# Designing a minibinder against RsmD

The target is 16S rRNA (guanine(966)-N(2))-methyltransferase RsmD from Bacteroidota.

Target sequence: MRVIGGQLRGRRFTPPKSFSGRPTTDFARESLFNILHHQMDMEGLKVLDLFGGTGSVTYEFASRGAASVLSVEKDRKASRFIKQTISDFQIEDIADVIAADVFGLMGNNIGSYDIIFADPPFEHPQIANLPNLLLQQSWLAPGGMIIVEHPPQLDFSKVPHFDRTRKYGQVCFSFFKP

Starting binder: MSFFDLIEDEDYTAEEFEENLDSMGGYLADFLYFSGIINEEEYEKFSEAADKFFEKNRDKIIKWIKKKLQ

Structure prediction before any mutation:
């Protein structure tokens, strides 16, 4: 896998084969960040990357000028891989990872973020409720945005603060702007 | 990094190209939308038509790209 844009563009990382998640394609990731570049200046933003997986989104935000990125990943092998890749890319001043269950953090103050990105496992029993749960947390800064990656079968258009959905093959991004 | 930068990578596989091809409908719709050629209402119709086009022509496109990558 590789970083698509920004200052780390072309840098590579190889996740362990034990990762069960389906990685977002390079093209879908490029499309997500093209949308974000049209909507906001990513320089200086604070980012929360929920369900970090391979860390691909964490590295992209860091590469593209985010001031801080916190990745949350409960799988120990995945979180260790993310920590090692942050070190290999020399971005420890920007990015970090914690080994935690995202649902276990709910109700707690973990900071205030300009962007909350979430890529839950598509089979997760709470995926349909995740946008509503995130909207109830104190984690979103004023003017911030929530982005949820999900399968096309889920429709979030009736969720409060829903902005739009964009589809890239079997992956959708839904955007929420409180 | 553009799509063309990715396909010039020696490690880039035909399987990776096929996965990116599935996303092309949305990618093309985004370019037209951000260019102001289509609006939000038109985006959904165009994106669906583009997905059908790439699905219908998938094998021809993959054969053409594999030849160009050799």
């Amino acid at each position: 896998m590789r970083v698509i844009g920004g200052q780390l563009r072309g840098r590579r990382f190889t996740p362990p084969k034990s990762f069960s998640g389906r990685p977002t394609t390079d093209f879908a990731r490029e499309s997500l960040f093209n949308i974000l570049h049209h909507q906001m200046d990513m320089e200086g933003l604070k980012v929360l990357d929920l369900f970090g997986g391979t860390g691909s989104v964490t590295y992209e935000f860091a590469s593209r000028g985010a001031a801080s990125v916190l990745s949350v990943e409960k799988d120990r092998k995945a979180s260790r891989f993310i920590k090692q890749t942050i070190s290999d890319f020399q971005i420890e001043d920007i990015a970090d990872v914690i080994a935690a269950d995202v649902f276990g953090l709910m109700g707690n103050n973990i900071g205030s973020y300009d962007i909350i990105f979430a890529d839950p496992p598509f089979e997760h029993p709470q995926i349909a409720n995740l946008p509503n749960l995130l909207l109830q947390q104190s984690w979103l800064a004023p003017g911030g945005m929530i982005i949820v990656e999900h399968p096309p079968q889920l429709d979030f258009s009736k969720v409060p603060h829903f902005d739009r959905t964009r589809k890239y093959g079997q992956v959708c991004f839904s955007f929420f702007k409180p | 990094m553009s799509f063309f930068d990715l396909i010039e990578d020696e490690d880039y596989t035909a399987e990776e190209f096929e996965e990116n091809l599935d996303s092309m409908g949305g990618y093309l719709a985004d370019f037209l939308y951000f260019s102001g050629i289509i609006n939000e209402e038109e985006y959904e119709k165009f994106s669906e038509a583009a997905d059908k086009f790439f699905e219908k022509n998938r094998d021809k496109i993959i054969k053409w790209i594999k030849k160009k990558l050799q």

All structures and binding outcomes here are computed predictions, with no affinity measurements behind them.

## Step 1

What happens with aspartate in place of the binder's Glu16 and proline in place of its Phe34? Glu16 sits near the target's similarly charged Asp26, while Phe34 rests against target Ile35 and His38.

Result: The modelled interaction gets weaker, and the starting design remains the running best. No reliable pose emerges, but proline may disrupt the binder's second helix.

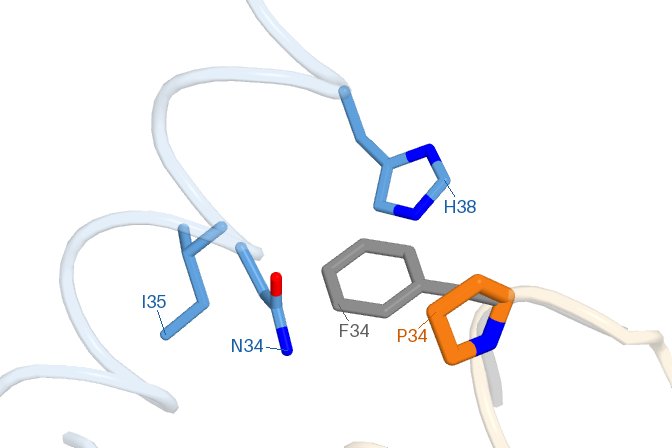
Proline (orange) in place of Phe34 (gray), with target Asn34, Ile35 and His38 (blue). Here and below, any dashes link polar atoms that lie close in one sampled model; the discussion ignores those that don't recur across predictions.

## Step 2

How does the binder fare with tryptophan in place of Met1 and aspartate in place of Tyr43? Met1 touches target Ile4 and Arg9; Tyr43, in the third helix, lies against target Arg166.

Result: A large predicted loss, so neither stays. The binding position is uncertain; added terminal bulk or the missing ring could be responsible.

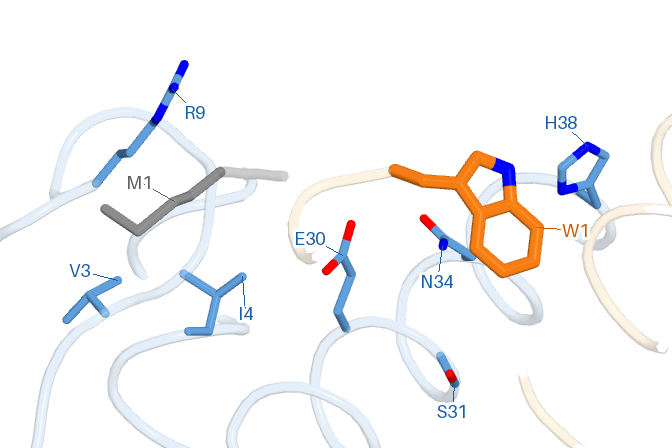
Tryptophan in place of Met1, overlaid on the earlier pose, with target Ile4 and Arg9.

## Step 3

What about lysine in place of Ser23 and alanine in place of Phe34, both in the binder's second helix? Ser23 contacts target Tyr168, and Phe34 meets target Ile35 and His38.

Result: This variant is predicted to bind far worse and is dropped. It cannot be placed confidently, though alanine probably sacrifices hydrophobic contact and lysine may bury a charge.

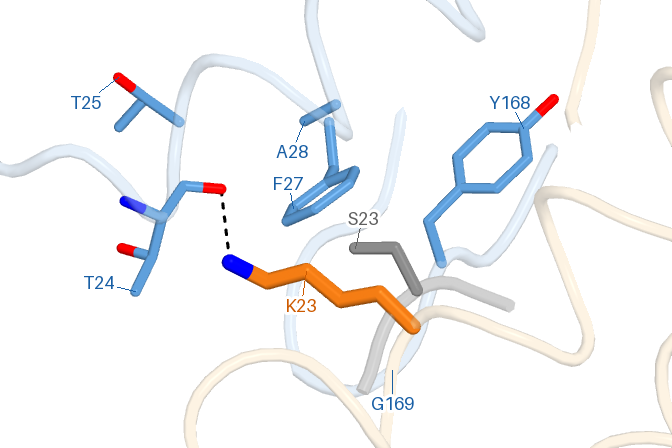
Lysine in place of Ser23, with target Phe27, Ala28 and Tyr168.

## Step 4

What follows from isoleucine in place of Met1 and glutamate in place of Asp11? These binder loop residues respectively touch target Ile4 and Arg9 and form a salt bridge with target Arg12.

Result: Predicted binding is about the same, and the running best stands. Glu11 preserves the bridge, while Ile1 makes no lasting contact, suggesting that the terminal packing matters little.

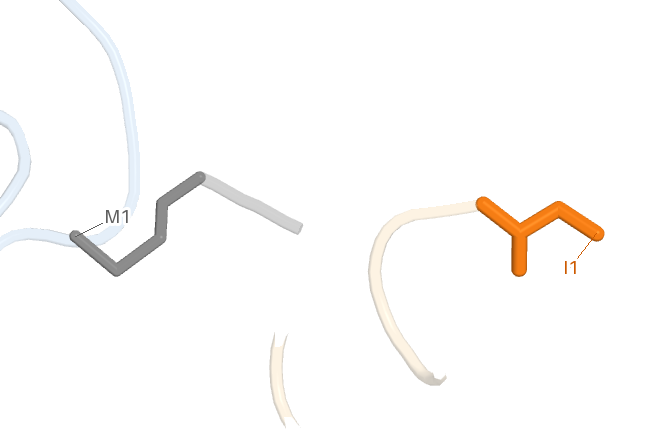
Isoleucine in place of Met1, with the old binder overlaid on the new pose.

## Step 5

How does the binder's first helix respond to glycine in place of Asp5 and methionine in place of Leu6? Asp5 only grazes target Arg9, and Leu6 brushes target Arg2, Ile4 and Asp26.

Result: Expected affinity hardly changes, and neither is kept. Met6 settles against target Ile4, Asp26, Phe27 and Glu30, but binder Met1 and Phe3 lose contacts, perhaps cancelling the benefit.

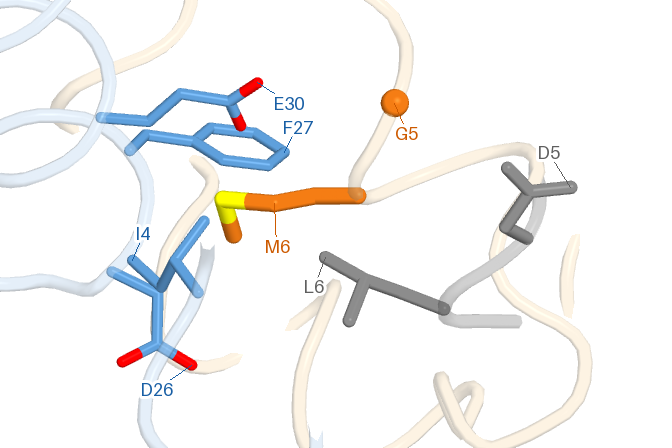
Methionine in place of Leu6 and glycine in place of Asp5, with the old binder overlaid on the new pose beside target Ile4, Asp26, Phe27 and Glu30.

## Step 6

What if the binder has glycine in place of Ser2, arginine in place of Asp11, glutamate in place of Tyr12 and tryptophan in place of Tyr27? Ser2 and Tyr12 lightly touch target Glu30 and Arg2, respectively. Asp11 pairs with target Arg12, and Tyr27 leans on target Glu30.

Result: The combination is expected to reduce affinity and is discarded. Charge reversal near target Arg12 may contribute, but without a dependable pose the cause stays open.

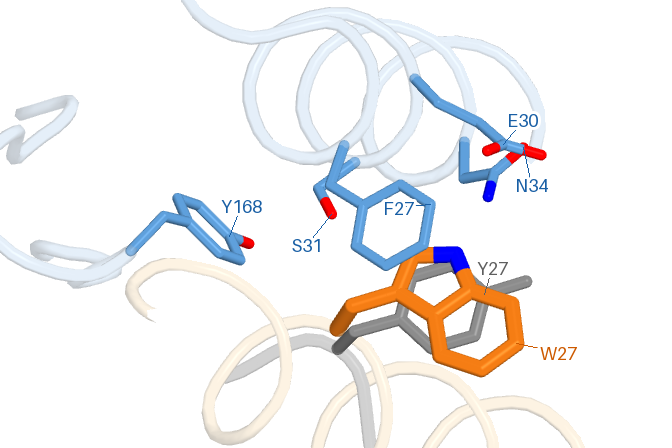
Tryptophan in place of Tyr27, with target Phe27, Glu30 and Ser31.

## Step 7

What comes of phenylalanine in place of the binder's Tyr12 and glutamine in place of its Ser47? Tyr12, in a loop, skims target Arg2; Ser47, in the third helix, has no consistent partner.

Result: A predicted gain, making this the running best. Phe12 only brushes target Arg2 and Phe27. Gln47 hydrogen-bonds to the backbone of target Lys167, which loses its salt bridge with binder Asp51. Glutamine's longer reach may help, although neither replacement is tested alone.

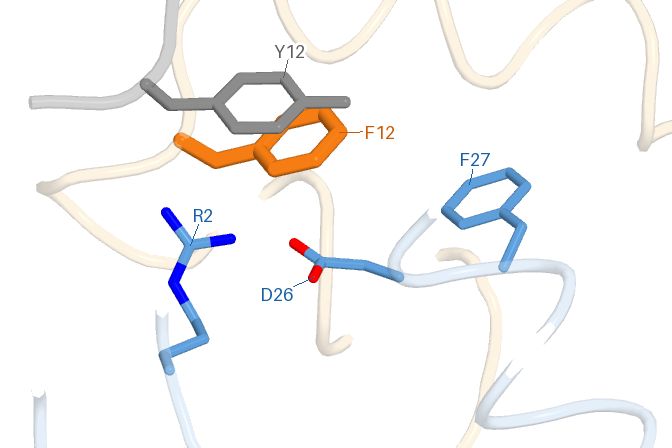
Phenylalanine in place of Tyr12, with target Arg2, Asp26 and Phe27.

## Step 8

How do tyrosine in place of Phe17 and lysine in place of Tyr27 suit the binder's second helix? Phe17 lacks a stable contact, while Tyr27 rests on target Glu30.

Result: The modelled interaction gets stronger, and both carry forward. Tyr17 and Lys27 lie against target Phe27. Lys27 also hydrogen-bonds to that residue's backbone and to target Ser31, and forms a salt bridge with target Glu30. A flexible chain with a positive tip seems suited to this partly hydrophobic, partly acidic patch. Binder Phe12 also gains contact with target Ile4, Asp26 and Glu30, although binder Asp11 loses its bridge to target Arg12.

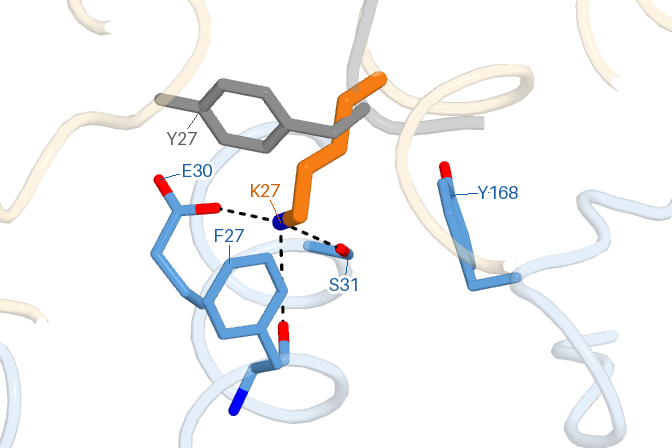
Lysine in place of Tyr27, with target Phe27, Glu30 and Ser31.

## Step 9

What changes with glycine in place of the binder's Glu10 and methionine in place of its Ser23? Glu10, in the loop, scarcely reaches target Arg9, and Ser23 touches target Tyr168.

Result: The pair is expected to enhance affinity and joins the running best. Met23 spans target Phe27, Ala28 and Tyr168, plausibly filling hydrophobic space that serine leaves open. Gly10 has no persistent contact here but might ease the loop's turn.

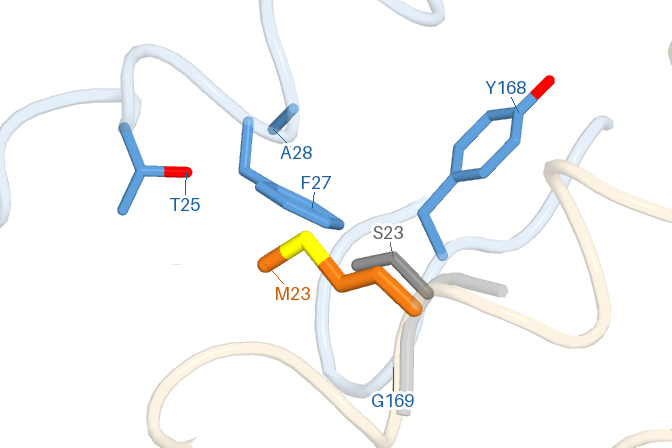
Methionine in place of Ser23, with target Phe27, Ala28 and Tyr168.

## Step 10

What about leucine in place of the binder's Met23 and tryptophan in place of its Asp30? Met23 contacts target Phe27, Ala28 and Tyr168; Asp30 lies against that tyrosine and hydrogen-bonds to it.

Result: Predicted binding is far worse, so both are rejected. The pose is unresolved; branched leucine may fit poorly, and tryptophan may crowd a site that suits a small acid.

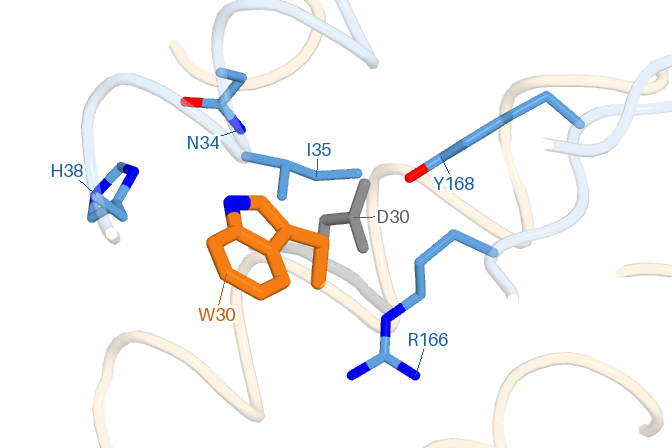
Tryptophan in place of Asp30, overlaid on the earlier pose, with target Ile35, Arg166 and Tyr168.

## Step 11

How does the binder fare with arginine in place of Tyr17 and histidine in place of Tyr43? The tyrosines touch target Phe27 and Arg166, respectively.

Result: The modelled interaction gets much weaker, leaving the running best unchanged. The binder shifts, and its loop loses contacts with target Arg2 and Arg9. His43 still meets target Arg166, whereas Arg17 finds no steady partner, so losing the ring at 17 is the likelier cause.

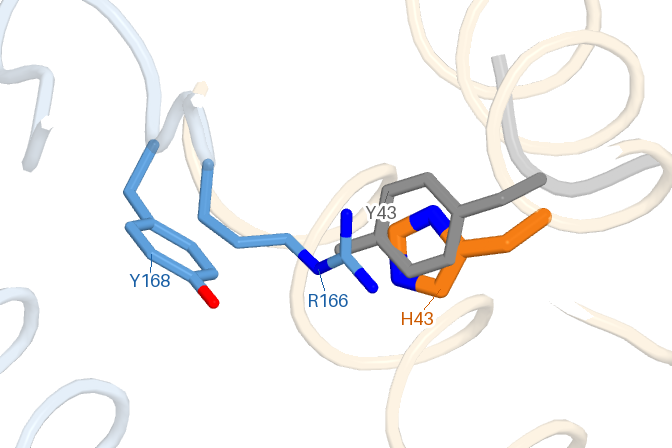
Histidine in place of Tyr43, with target Arg166 and Tyr168.

## Step 12

What happens with glutamate in place of the binder's Phe12 and threonine in place of its Asp30? Phe12 now nestles among target Arg2, Ile4, Asp26, Phe27 and Glu30, while Asp30 hydrogen-bonds to target Tyr168.

Result: A large predicted loss; neither is retained. No trustworthy pose is available, but glutamate could be repelled by target Asp26 and Glu30, and threonine may forfeit the hydrogen bond.

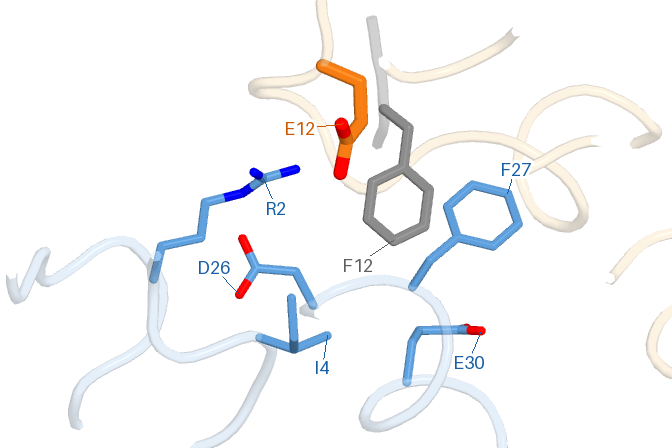
Glutamate in place of Phe12, overlaid on the earlier pose, with target Asp26, Phe27 and Glu30.

## Step 13

What if the binder takes valine in place of Phe12, aspartate in place of Glu16, leucine in place of Glu40 and asparagine in place of Gln47? Phe12 occupies the patch around target Ile4 and Phe27. Glu16 bridges to target Arg2, Glu40 to target Arg164 and Arg166, and Gln47 bonds to the backbone of target Lys167.

Result: Together they are expected to reduce affinity sharply and are set aside. With the placement uncertain, shorter reach and lost charge pairing are only possible explanations.

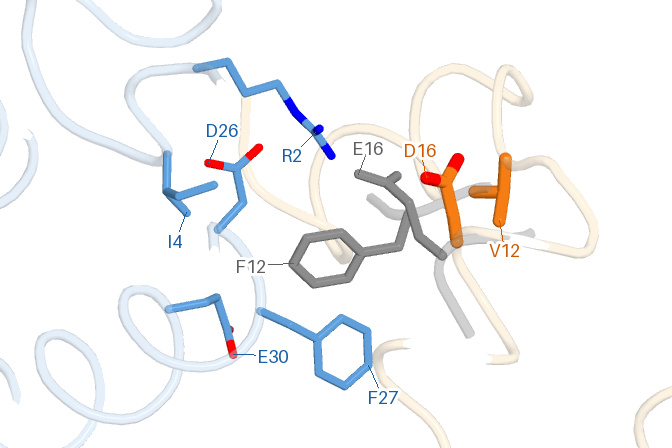
Valine in place of Phe12 and aspartate in place of Glu16, overlaid on the earlier pose, with target Arg2, Ile4, Asp26 and Phe27.

## Step 14

What follows from leucine in place of the binder's Phe12 and phenylalanine in place of its Lys27? Phe12 touches target Arg2, Ile4, Asp26, Phe27 and Glu30; Lys27 engages target Phe27, Glu30 and Ser31.

Result: The design is predicted to bind much worse, and the running best holds. Leu12 retains only target Phe27, while the new phenylalanine merely grazes target Ser31 and Tyr168. Reduced packing and the loss of lysine's polar bonds probably both matter.

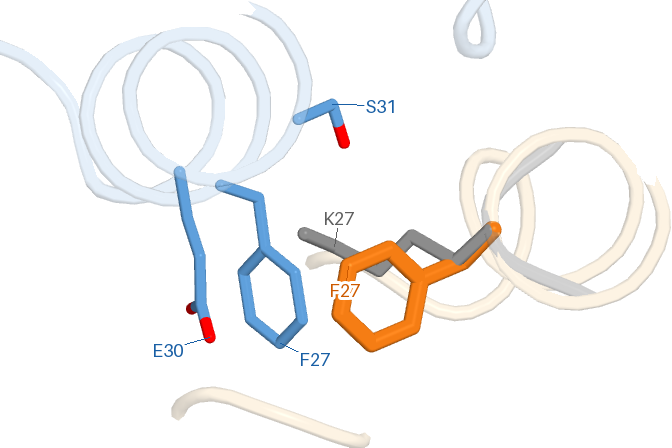
Phenylalanine in place of Lys27, with target Phe27, Glu30 and Ser31.

## Step 15

How does the binder respond to leucine in place of Ile7, asparagine in place of Ser35, histidine in place of Tyr43 and alanine in place of Glu55? Of these helical residues, only Tyr43 consistently touches the target, at Arg166.

Result: It is predicted to bind better, and all four carry forward. His43 keeps the packing and adds a hydrogen bond to target Arg166, which also gains a salt bridge with binder Asp30. Leu7 brushes target Glu30 and Asn34; Asn35 and Ala55 of the binder have no steady partners. The network around target Arg166 may explain the gain, but no replacement is isolated.

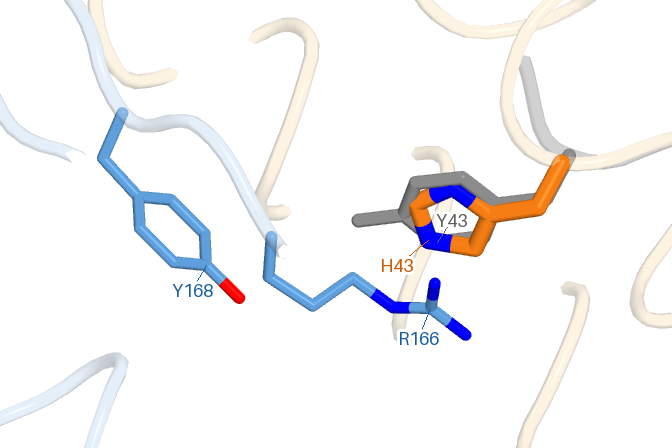
Histidine in place of Tyr43, with target Arg166 and Tyr168.

## Step 16

What about tyrosine in place of the binder's Phe34 and threonine in place of its Gln47? Phe34 lies against target Asn34, Ile35 and His38, and Gln47 hydrogen-bonds to the backbone of target Lys167.

Result: A large predicted loss, and neither is adopted. Tyr34 keeps only target His38, and Thr47 loses the backbone bond. The added hydroxyl may fit poorly near target Ile35, while threonine is probably too short.

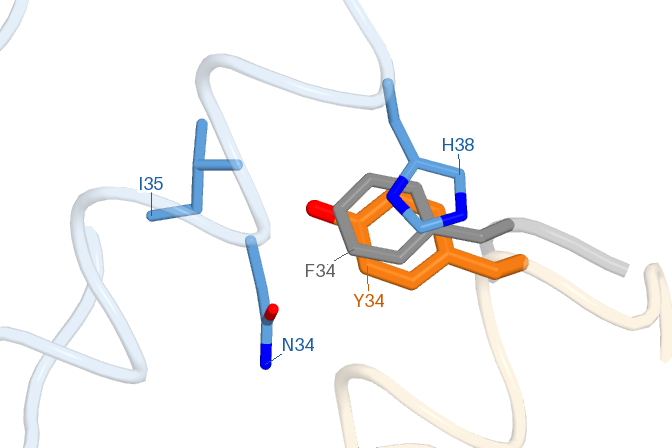
Tyrosine in place of Phe34, with target Asn34, Ile35 and His38.

## The overall best design

The design from step 15, which inherits the replacements of steps 7, 8 and 9, is predicted to bind far better than the start, with a confidently modelled interface.

Final binder: MSFFDLLEDGDFTAEEYEENLDMMGGKLADFLYFNGIINEEEHEKFQEAADKFFAKNRDKIIKWIKKKLQ

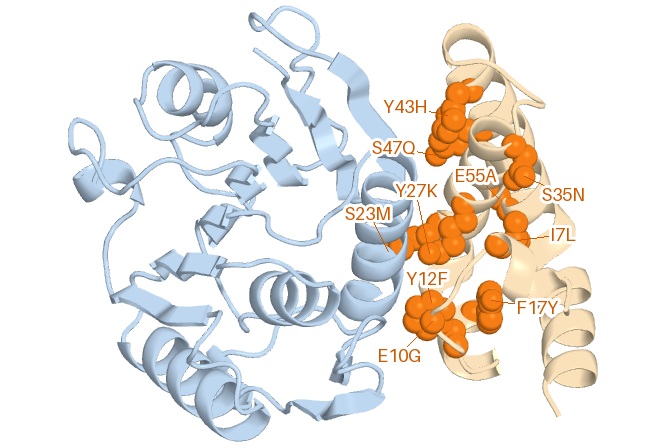
The final complex, with the target pale blue, the binder pale orange and side chains that differ from the start as orange spheres.

## What this target wants

The predictions favor hydrophobic packing around target Phe27, supplied by binder Phe12, Tyr17 and the long, unbranched Met23. Beside them, they favor lysine at binder position 27 for target Glu30 and Ser31, and phenylalanine at 34 for target Ile35 and His38.

Along the target strand from Arg164 to Tyr168, the favored binder side chains are polar: acids at 30 and 40 for the arginines, a ring such as histidine at 43, and glutamine at 47 to reach the backbone.

The predictions discourage acidic or smaller aliphatic residues at binder position 12, arginine at 17, lysine or leucine at 23, aromatics at 27, shorter side chains at 47, and giving up Asp30 or Phe34. Because replacements always come in groups, each preference remains an inference.